# Shaping a minibinder for a VapC toxin

The target is a type II toxin-antitoxin system VapC family toxin from Aureimonas leprariae.

Target sequence: MKLLLDTHVLVWWLYKPELLSVPARKAINSGDNRLFVSAVSAYEIAAKHRLGKWPEVAELTREFDDILVSQSITSVPIASHQARMAALFHAEHRDPFDRLLAAQALSEEFHLITRDPVFAHFGVLTIW

Starting binder: VDREAVLAAAASRNPILQYRYIKAVRKSGDAELMREAIEVSTNPQQRRFLRRELRELERRQRRQ

Co-folded model of the target and the binder:
């Protein structure tokens, strides 16, 4: 399977993997699964760190790409059609980061690893 | 490079600790330590990365 990690799942995997559910840990640790992280998550992590809201991600912010490569995680760019899809969802959920992740997961057929039940409302396949 | 610390980190299930030892091992250029780290690692994603790095290191050493 192709697995897209939501932003908090990436950070928990790296720093506090015990906070992940058993199914999420098994999916990430399976050699049969390919791991992906969106450019959305890179932005969210760096922005929250700059604003002082997430001090523990300082190393990840500085060394993002090298850390991802060390874990065989592929970085996913945001395509313009995904950005337009995210903006045009009829759902009432307003978080732009969540909408972008949902659009990427639908268009590239990812299973999203997330604890947030809102993604099922977008029609995204989720693991938790 | 502290060999004992590298092997303990490789055997752990702590991905950020694994990243830090990977930096140290790559800097050392020690192919045998890298082979040992691969052997004890419990993380398939880490093993995949380390095997790729070991192949690159051995390729460079043949081109001396």
């Amino acid at each position: 399977m192709k697995l897209l990690l939501d932003t908090h799942v990436l950070v928990w995997w790296l720093y506090k993997p015990e906070l992940l559910s058993v199914p999420a840990r098994k999916a990430i640790n399976s050699g049969d699964n390919r791991l992906f992280v969106s450019a959305v998550s890179a932005y969210e992590i760096a922005a929250k760190h700059r604003l002082g809201k997430w001090p523990e991600v300082a190393e990840l912010t500085r060394e993002f790409d090298d850390i991802l490569v060390s874990q065989s995680i592929t970085s996913v760019p945001i395509a313009s059609h995904q950005a337009r899809m995210a903006a045009l969802f009829h759902a009432e959920h307003r978080d732009p980061f969540d909408r972008l992740l949902a659009a990427q997961a639908l268009s590239e057929e990812f299973h999203l690893i997330t604890r947030d039940p809102v993604f099922a409302h977008f029609g995204v396949l989720t693991i938790w | 490079v502290d060999r004992e610390a590298v092997l303990a980190a490789a055997a752990s299930r702590n991905p950020i600790l694994q990243y830090r030892y990977i930096k140290a091992v790559r800097k050392s250029g020690d192919a045998e330590l890298m082979r040992e780290a691969i052997e004890v690692s419990t993380n398939p994603q880490q093993r995949r990365f380390l095997r790729r790095e070991l192949r690159e290191l051995e390729r460079r050493q043949r081109r001396q």

All structures and binding outcomes here are computed predictions, with no measurements behind them.

## Binder helices 2 and 4

Problem: Binder P15 rests against target W13 and L14, with a backbone hydrogen bond to Q71. Binder Y19 hydrogen-bonds to target E63 and lies along D66, I67 and S70. What do P15L and Y19T do together?

Solution: Predicted affinity falls, and the binder cannot be placed with confidence. Threonine probably covers less of the target helix than tyrosine, though either mutation could be responsible. The starting design remains the running best.

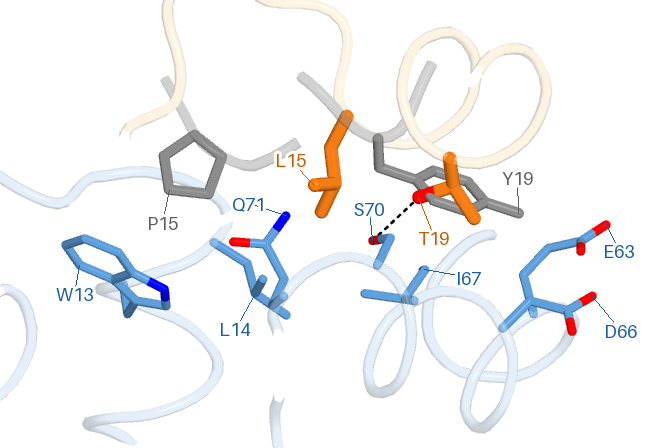
P15L and Y19T near target W13, L14, E63 and I67, with old side chains gray, new ones orange and target residues blue. These views use one predicted model apiece and draw its polar contacts as dashes; some don't hold up in repeat predictions, and the text doesn't count them.

Problem: Binder R20 forms a salt bridge with target E59. Binder Q45 hydrogen-bonds to the target backbone at S30 and N33 and also meets L35 and S72. How do R20H and Q45T fare?

Solution: The calculation strongly disfavors the pair and gives no reliable pose. Both replacements are shorter and may fail to reach their polar partners.

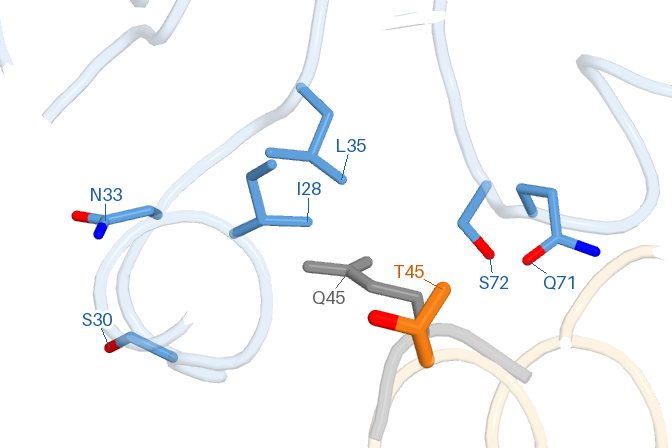
Q45T beside target S30, N33, L35 and S72.

Problem: What if P15N alone replaces the binder proline lying against target W13 and L14?

Solution: Predicted binding is essentially unchanged, so proline stays. Asparagine keeps both neighbors and hydrogen-bonds to the target's W13 backbone, perhaps offsetting the lost bond to Q71.

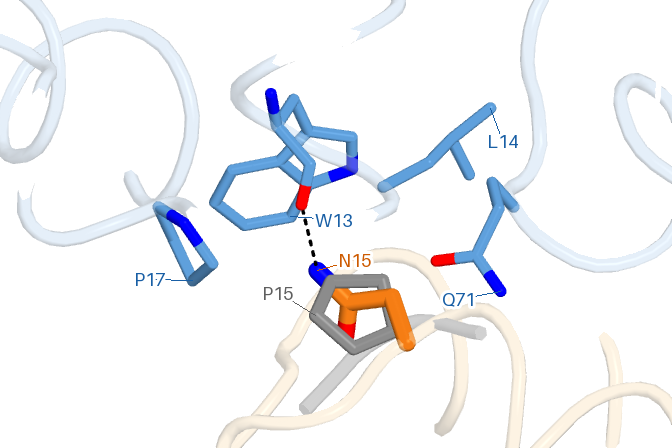
P15N among target W13, L14, P17 and Q71.

Problem: Binder Q45 reaches the target backbone at S30 and N33, while binder F49 covers target V69 and S70. What follows from Q45N with F49Y?

Solution: Predicted affinity rises, making this the running best. N45 now hydrogen-bonds to the target's I28 backbone and contacts Q71, while Y49 keeps the old ring's partners. The shorter amide may fit this spot better, but the two mutations cannot be credited separately.

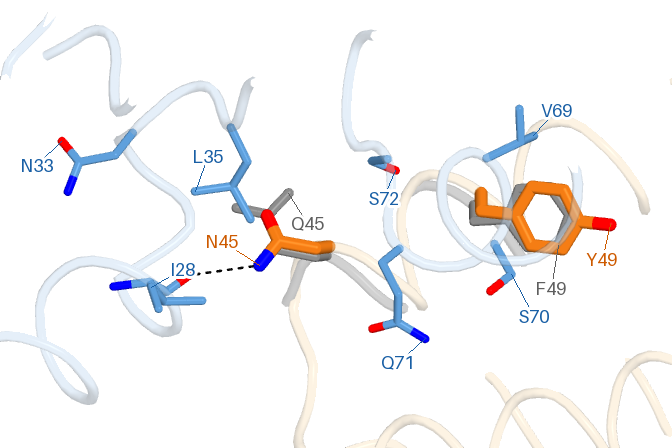
Q45N and F49Y with target I28, L35, V69, S70 and Q71.

Problem: N43, in the binder loop before helix 4, hydrogen-bonds to target Q71. What happens when N43H accompanies Y49F, which restores phenylalanine over target V69 and S70?

Solution: Predicted binding is sharply reduced. H43 turns to target W13 and hydrogen-bonds to N29, and F49 keeps the same neighbors. These contacts do not readily explain so large a drop.

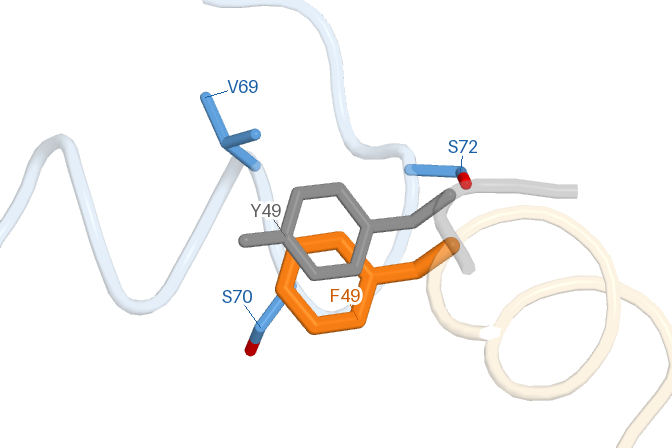
Y49F next to target V69, S70 and S72.

## Around target E59 and the G31 loop

Problem: R20E reverses the charge of the binder residue paired with target E59. How does the calculation respond?

Solution: It disfavors the mutation. Two negative charges now sit close together where the salt bridge was, making repulsion a likely cause. Binder I16 also loses its backbone hydrogen bond to target L14.

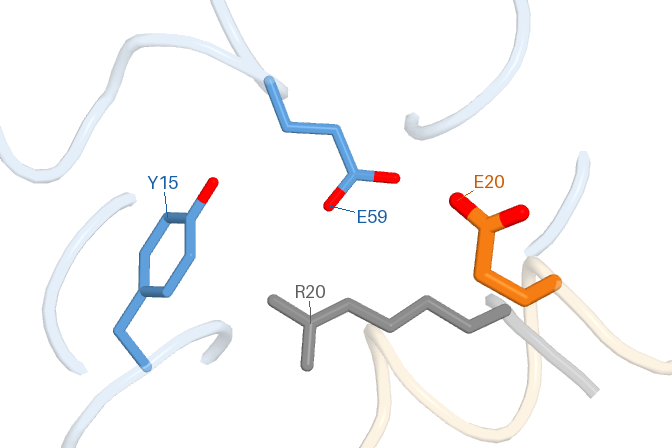
R20E near target Y15 and E59.

Problem: Binder I16 nestles among target L14, Y15, E59 and I67, and binder R48 hydrogen-bonds to the backbone of target G31. Do the conservative mutations I16V and R48K matter?

Solution: They are expected to hurt. Lysine preserves the bond to G31, but valine loses E59, I67 and a backbone bond to L14. That suggests the smaller side chain at 16 underfills its site.

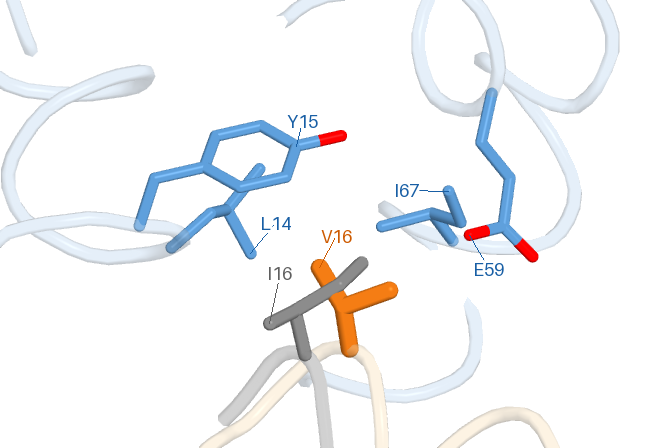
I16V among target L14, Y15, E59 and I67.

Problem: Binder N43 and R48 hydrogen-bond to target Q71 and G31, respectively. What comes of N43T plus R48M?

Solution: Predicted affinity falls steeply. Both bonds vanish, and the new residues only graze the target. Threonine may be too short, and methionine's side chain has no hydrogen-bond donor.

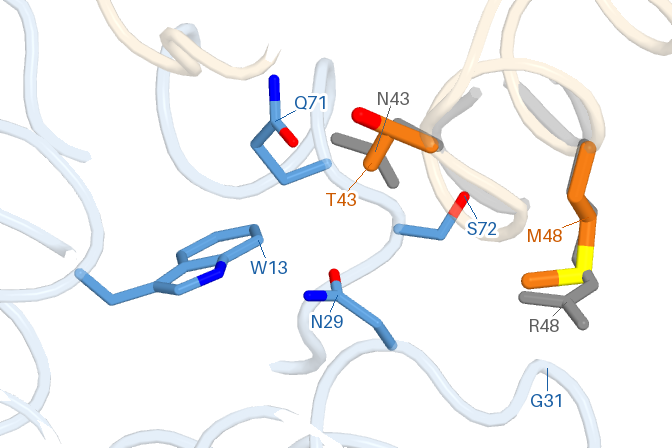
N43T and R48M with target W13, N29, G31, Q71 and S72.

Problem: Binder R20 pairs with target E59, while binder Q46 only brushes target S70 and Q71. Where do R20Q and Q46M lead?

Solution: Predicted binding is reduced. Q20 still hydrogen-bonds to E59 and M46 settles against S70, but these contacts may not repay the loss of a salt bridge.

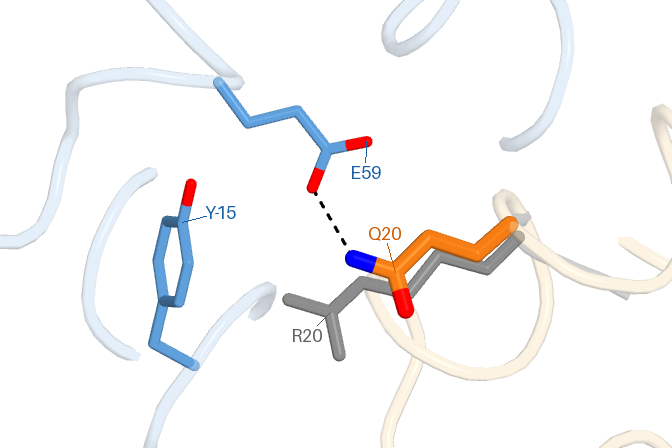
R20Q beside target Y15 and E59.

Problem: I16T puts a hydroxyl on the binder side chain surrounded by target L14, Y15, E59 and I67. What is the effect?

Solution: The mutation is expected to hurt badly, and no dependable pose emerges. A small polar residue probably suits this largely hydrophobic patch poorly.

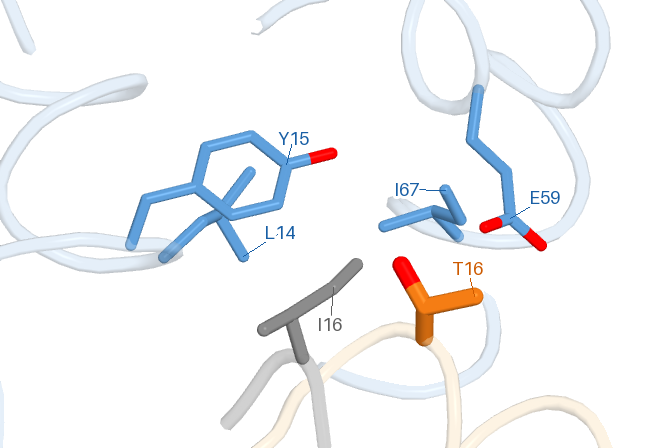
I16T with target L14, Y15, E59 and I67.

## Along the target helix from E63 to Q71

Problem: Binder Q18 makes only glancing contact with target Q71. What does Q18F change?

Solution: Predicted binding is improved, and F18 joins N45 and Y49 in the running best. The ring lies against target S70, plausibly burying surface that glutamine leaves open. Binder N43 also switches its hydrogen bond from target Q71 to N29.

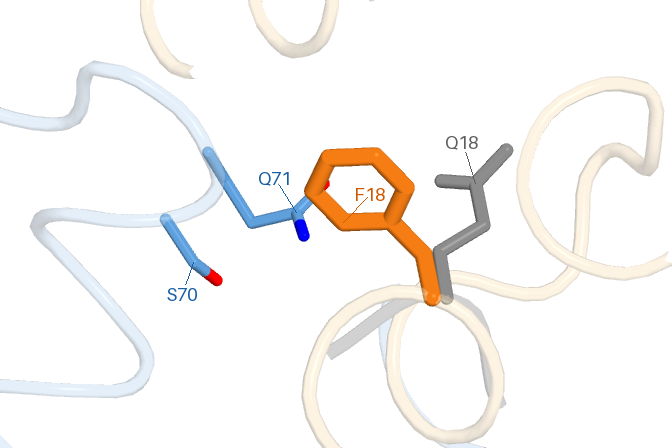
Q18F alongside target S70 and Q71.

Problem: Binder P15 now sits against target W13, L14 and Q71. How does P15L do by itself?

Solution: Predicted affinity plunges, leaving the binder's placement uncertain. Since asparagine is tolerated in the starting design, the trouble may be leucine's bulk more than the loss of proline.

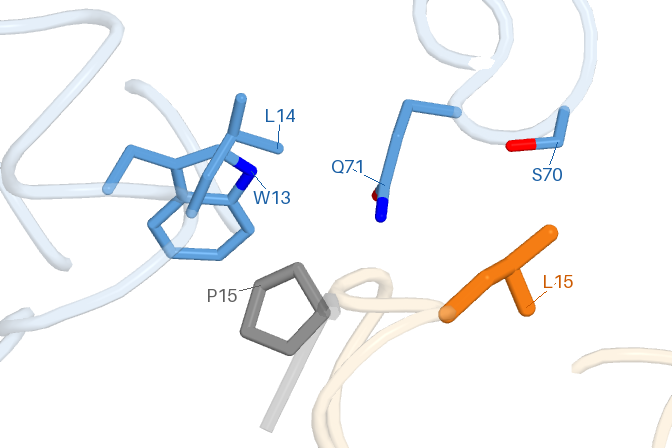
P15L near target W13, L14, S70 and Q71.

Problem: Binder I16 touches target Y15 and I67, and binder Y19 spans target E63, D66, I67 and S70. What about I16V with Y19K?

Solution: This design is heavily disfavored by the calculation and lacks a trustworthy pose. Lysine could in principle pair with the nearby acids, but it probably cannot replace a broad ring, and valine may add to the cost.

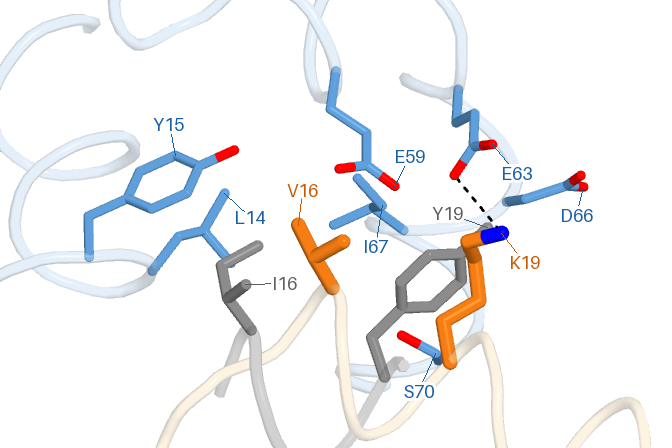
I16V and Y19K with target Y15, E63, D66, I67 and S70.

Problem: Binder R48 now only skims target G31 and S72, while binder Y49 covers target V69 and S70. How do R48Q and Y49P turn out?

Solution: Predicted binding is greatly reduced. Q48 finds no lasting partner, P49 loses V69, and binder F18 loses S70. Proline lacks a backbone NH and may distort helix 4, besides removing the aromatic surface.

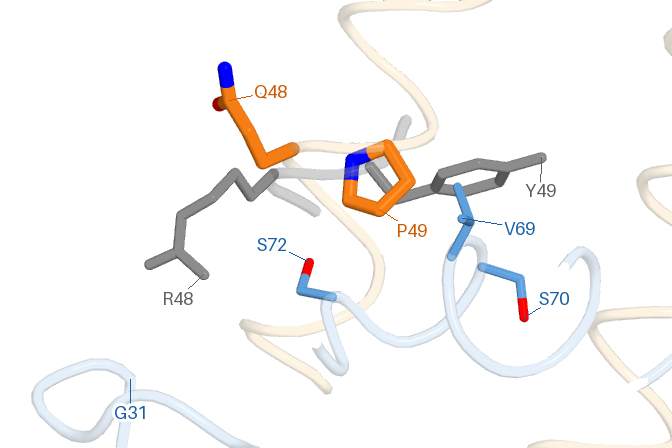
R48Q and Y49P near target G31, V69, S70 and S72.

## The patch at target Y15 and I67, and the binder's periphery

Problem: Binder I16 contacts target Y15 and I67, and binder Y19 hydrogen-bonds to target E63. What results from I16N with Y19H?

Solution: Predicted affinity drops a long way. N16 gains a hydrogen bond to Y15 but leaves I67. H19 loses the bond to E63, and binder K23 loses its salt bridge to that same residue. The new polar contacts apparently cannot compensate.

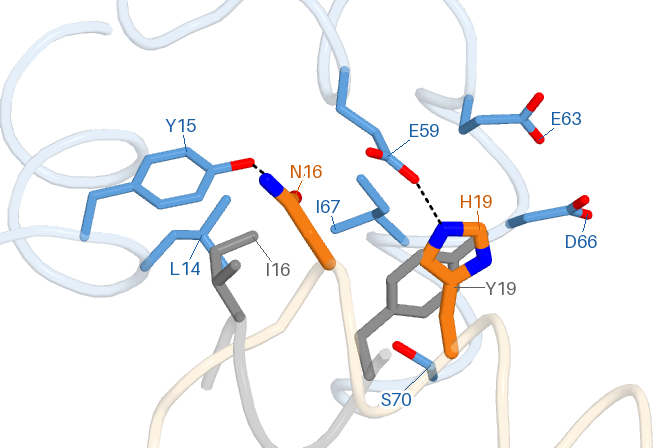
I16N and Y19H among target Y15, E59, E63, D66 and I67.

Problem: Taken alone, what does I16V do to the binder's contact with target Y15 and I67?

Solution: It is expected to hurt binding. Valine retains Y15 but no longer reaches I67, supporting the idea that length matters here.

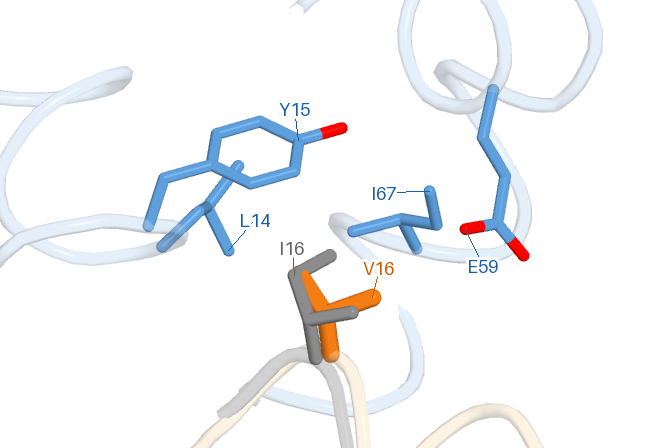
I16V beside target L14, Y15, E59 and I67.

Problem: Binder loop residue R13 lightly brushes target N29, and binder I16 bridges target Y15 and I67. How do R13N and I16M compare with the running best?

Solution: The calculation favors them, and both are carried forward. M16 contacts target L14 and E59 as well as Y15 and I67, while N13 stays at the fringe. Methionine's flexible reach is the likelier explanation, although neither mutation is tested alone.

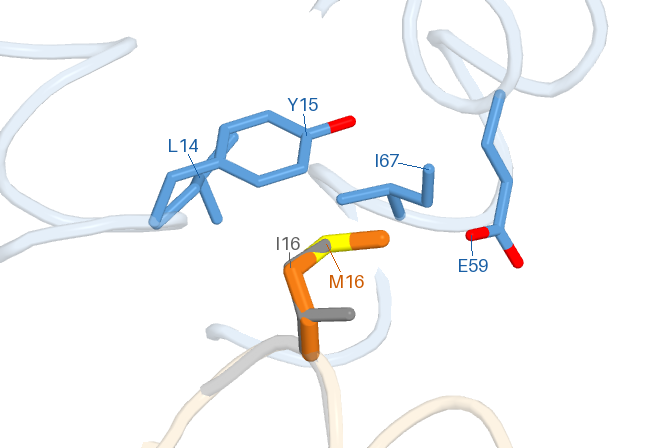
I16M among target L14, Y15, E59 and I67.

Problem: Binder R63, near the end of helix 4, has no persistent contact with the target. Does R63A make a difference?

Solution: Predicted binding is about the same, and the running best keeps arginine. Alanine finds no steady partner either, presumably because this position lies outside the interface.

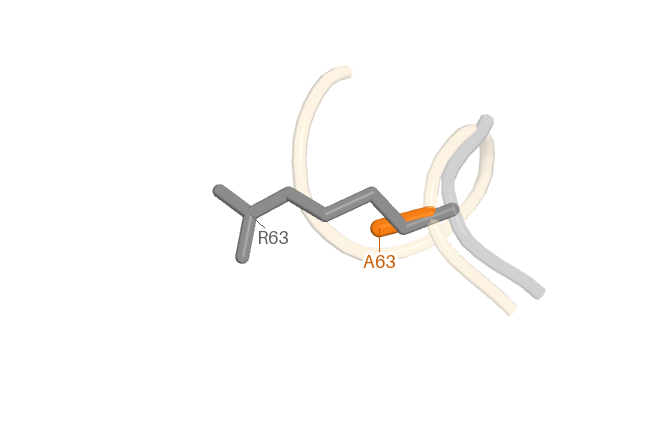
R63A, with no target residue close enough to draw.

## What this target wants

The best design overall carries R13N, I16M, Q18F, Q45N and F49Y. Its predicted binding is far better than the starting design's, and its interface is modelled with confidence.

Final binder: VDREAVLAAAASNNPMLFYRYIKAVRKSGDAELMREAIEVSTNPNQRRYLRRELRELERRQRRQ

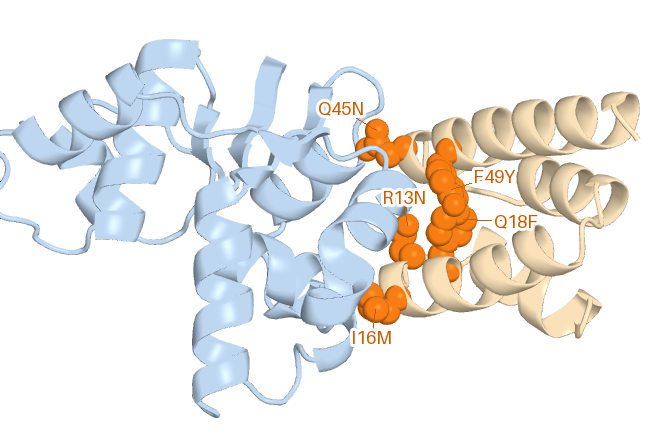
The final complex, with the target pale blue, the binder pale orange and side chains that differ from the start as orange spheres.

On binder helix 2, the predictions favor a compact residue at 15 against target W13 and L14, and a long hydrophobic one at 16 that reaches from target Y15 to I67. They favor phenylalanine at 18 over target S70 and tyrosine at 19 along target E63, D66 and I67. Positive side chains at binder 20 and 23 complement target E59 and E63.

Around helix 4, the favored design uses asparagines at 43 and 45 to hydrogen-bond to target N29 and the I28 backbone. Binder P44 and Q46 add contacts with target G31 and Q71, respectively, and an aromatic ring at 49 covers target V69 and S70.

The predictions argue against leucine at binder 15, small or polar residues at 16, and negative charge at 20. Replacing binder Y19 or N43, or putting proline at 49, also looks unfavorable, though that evidence comes only from paired mutations.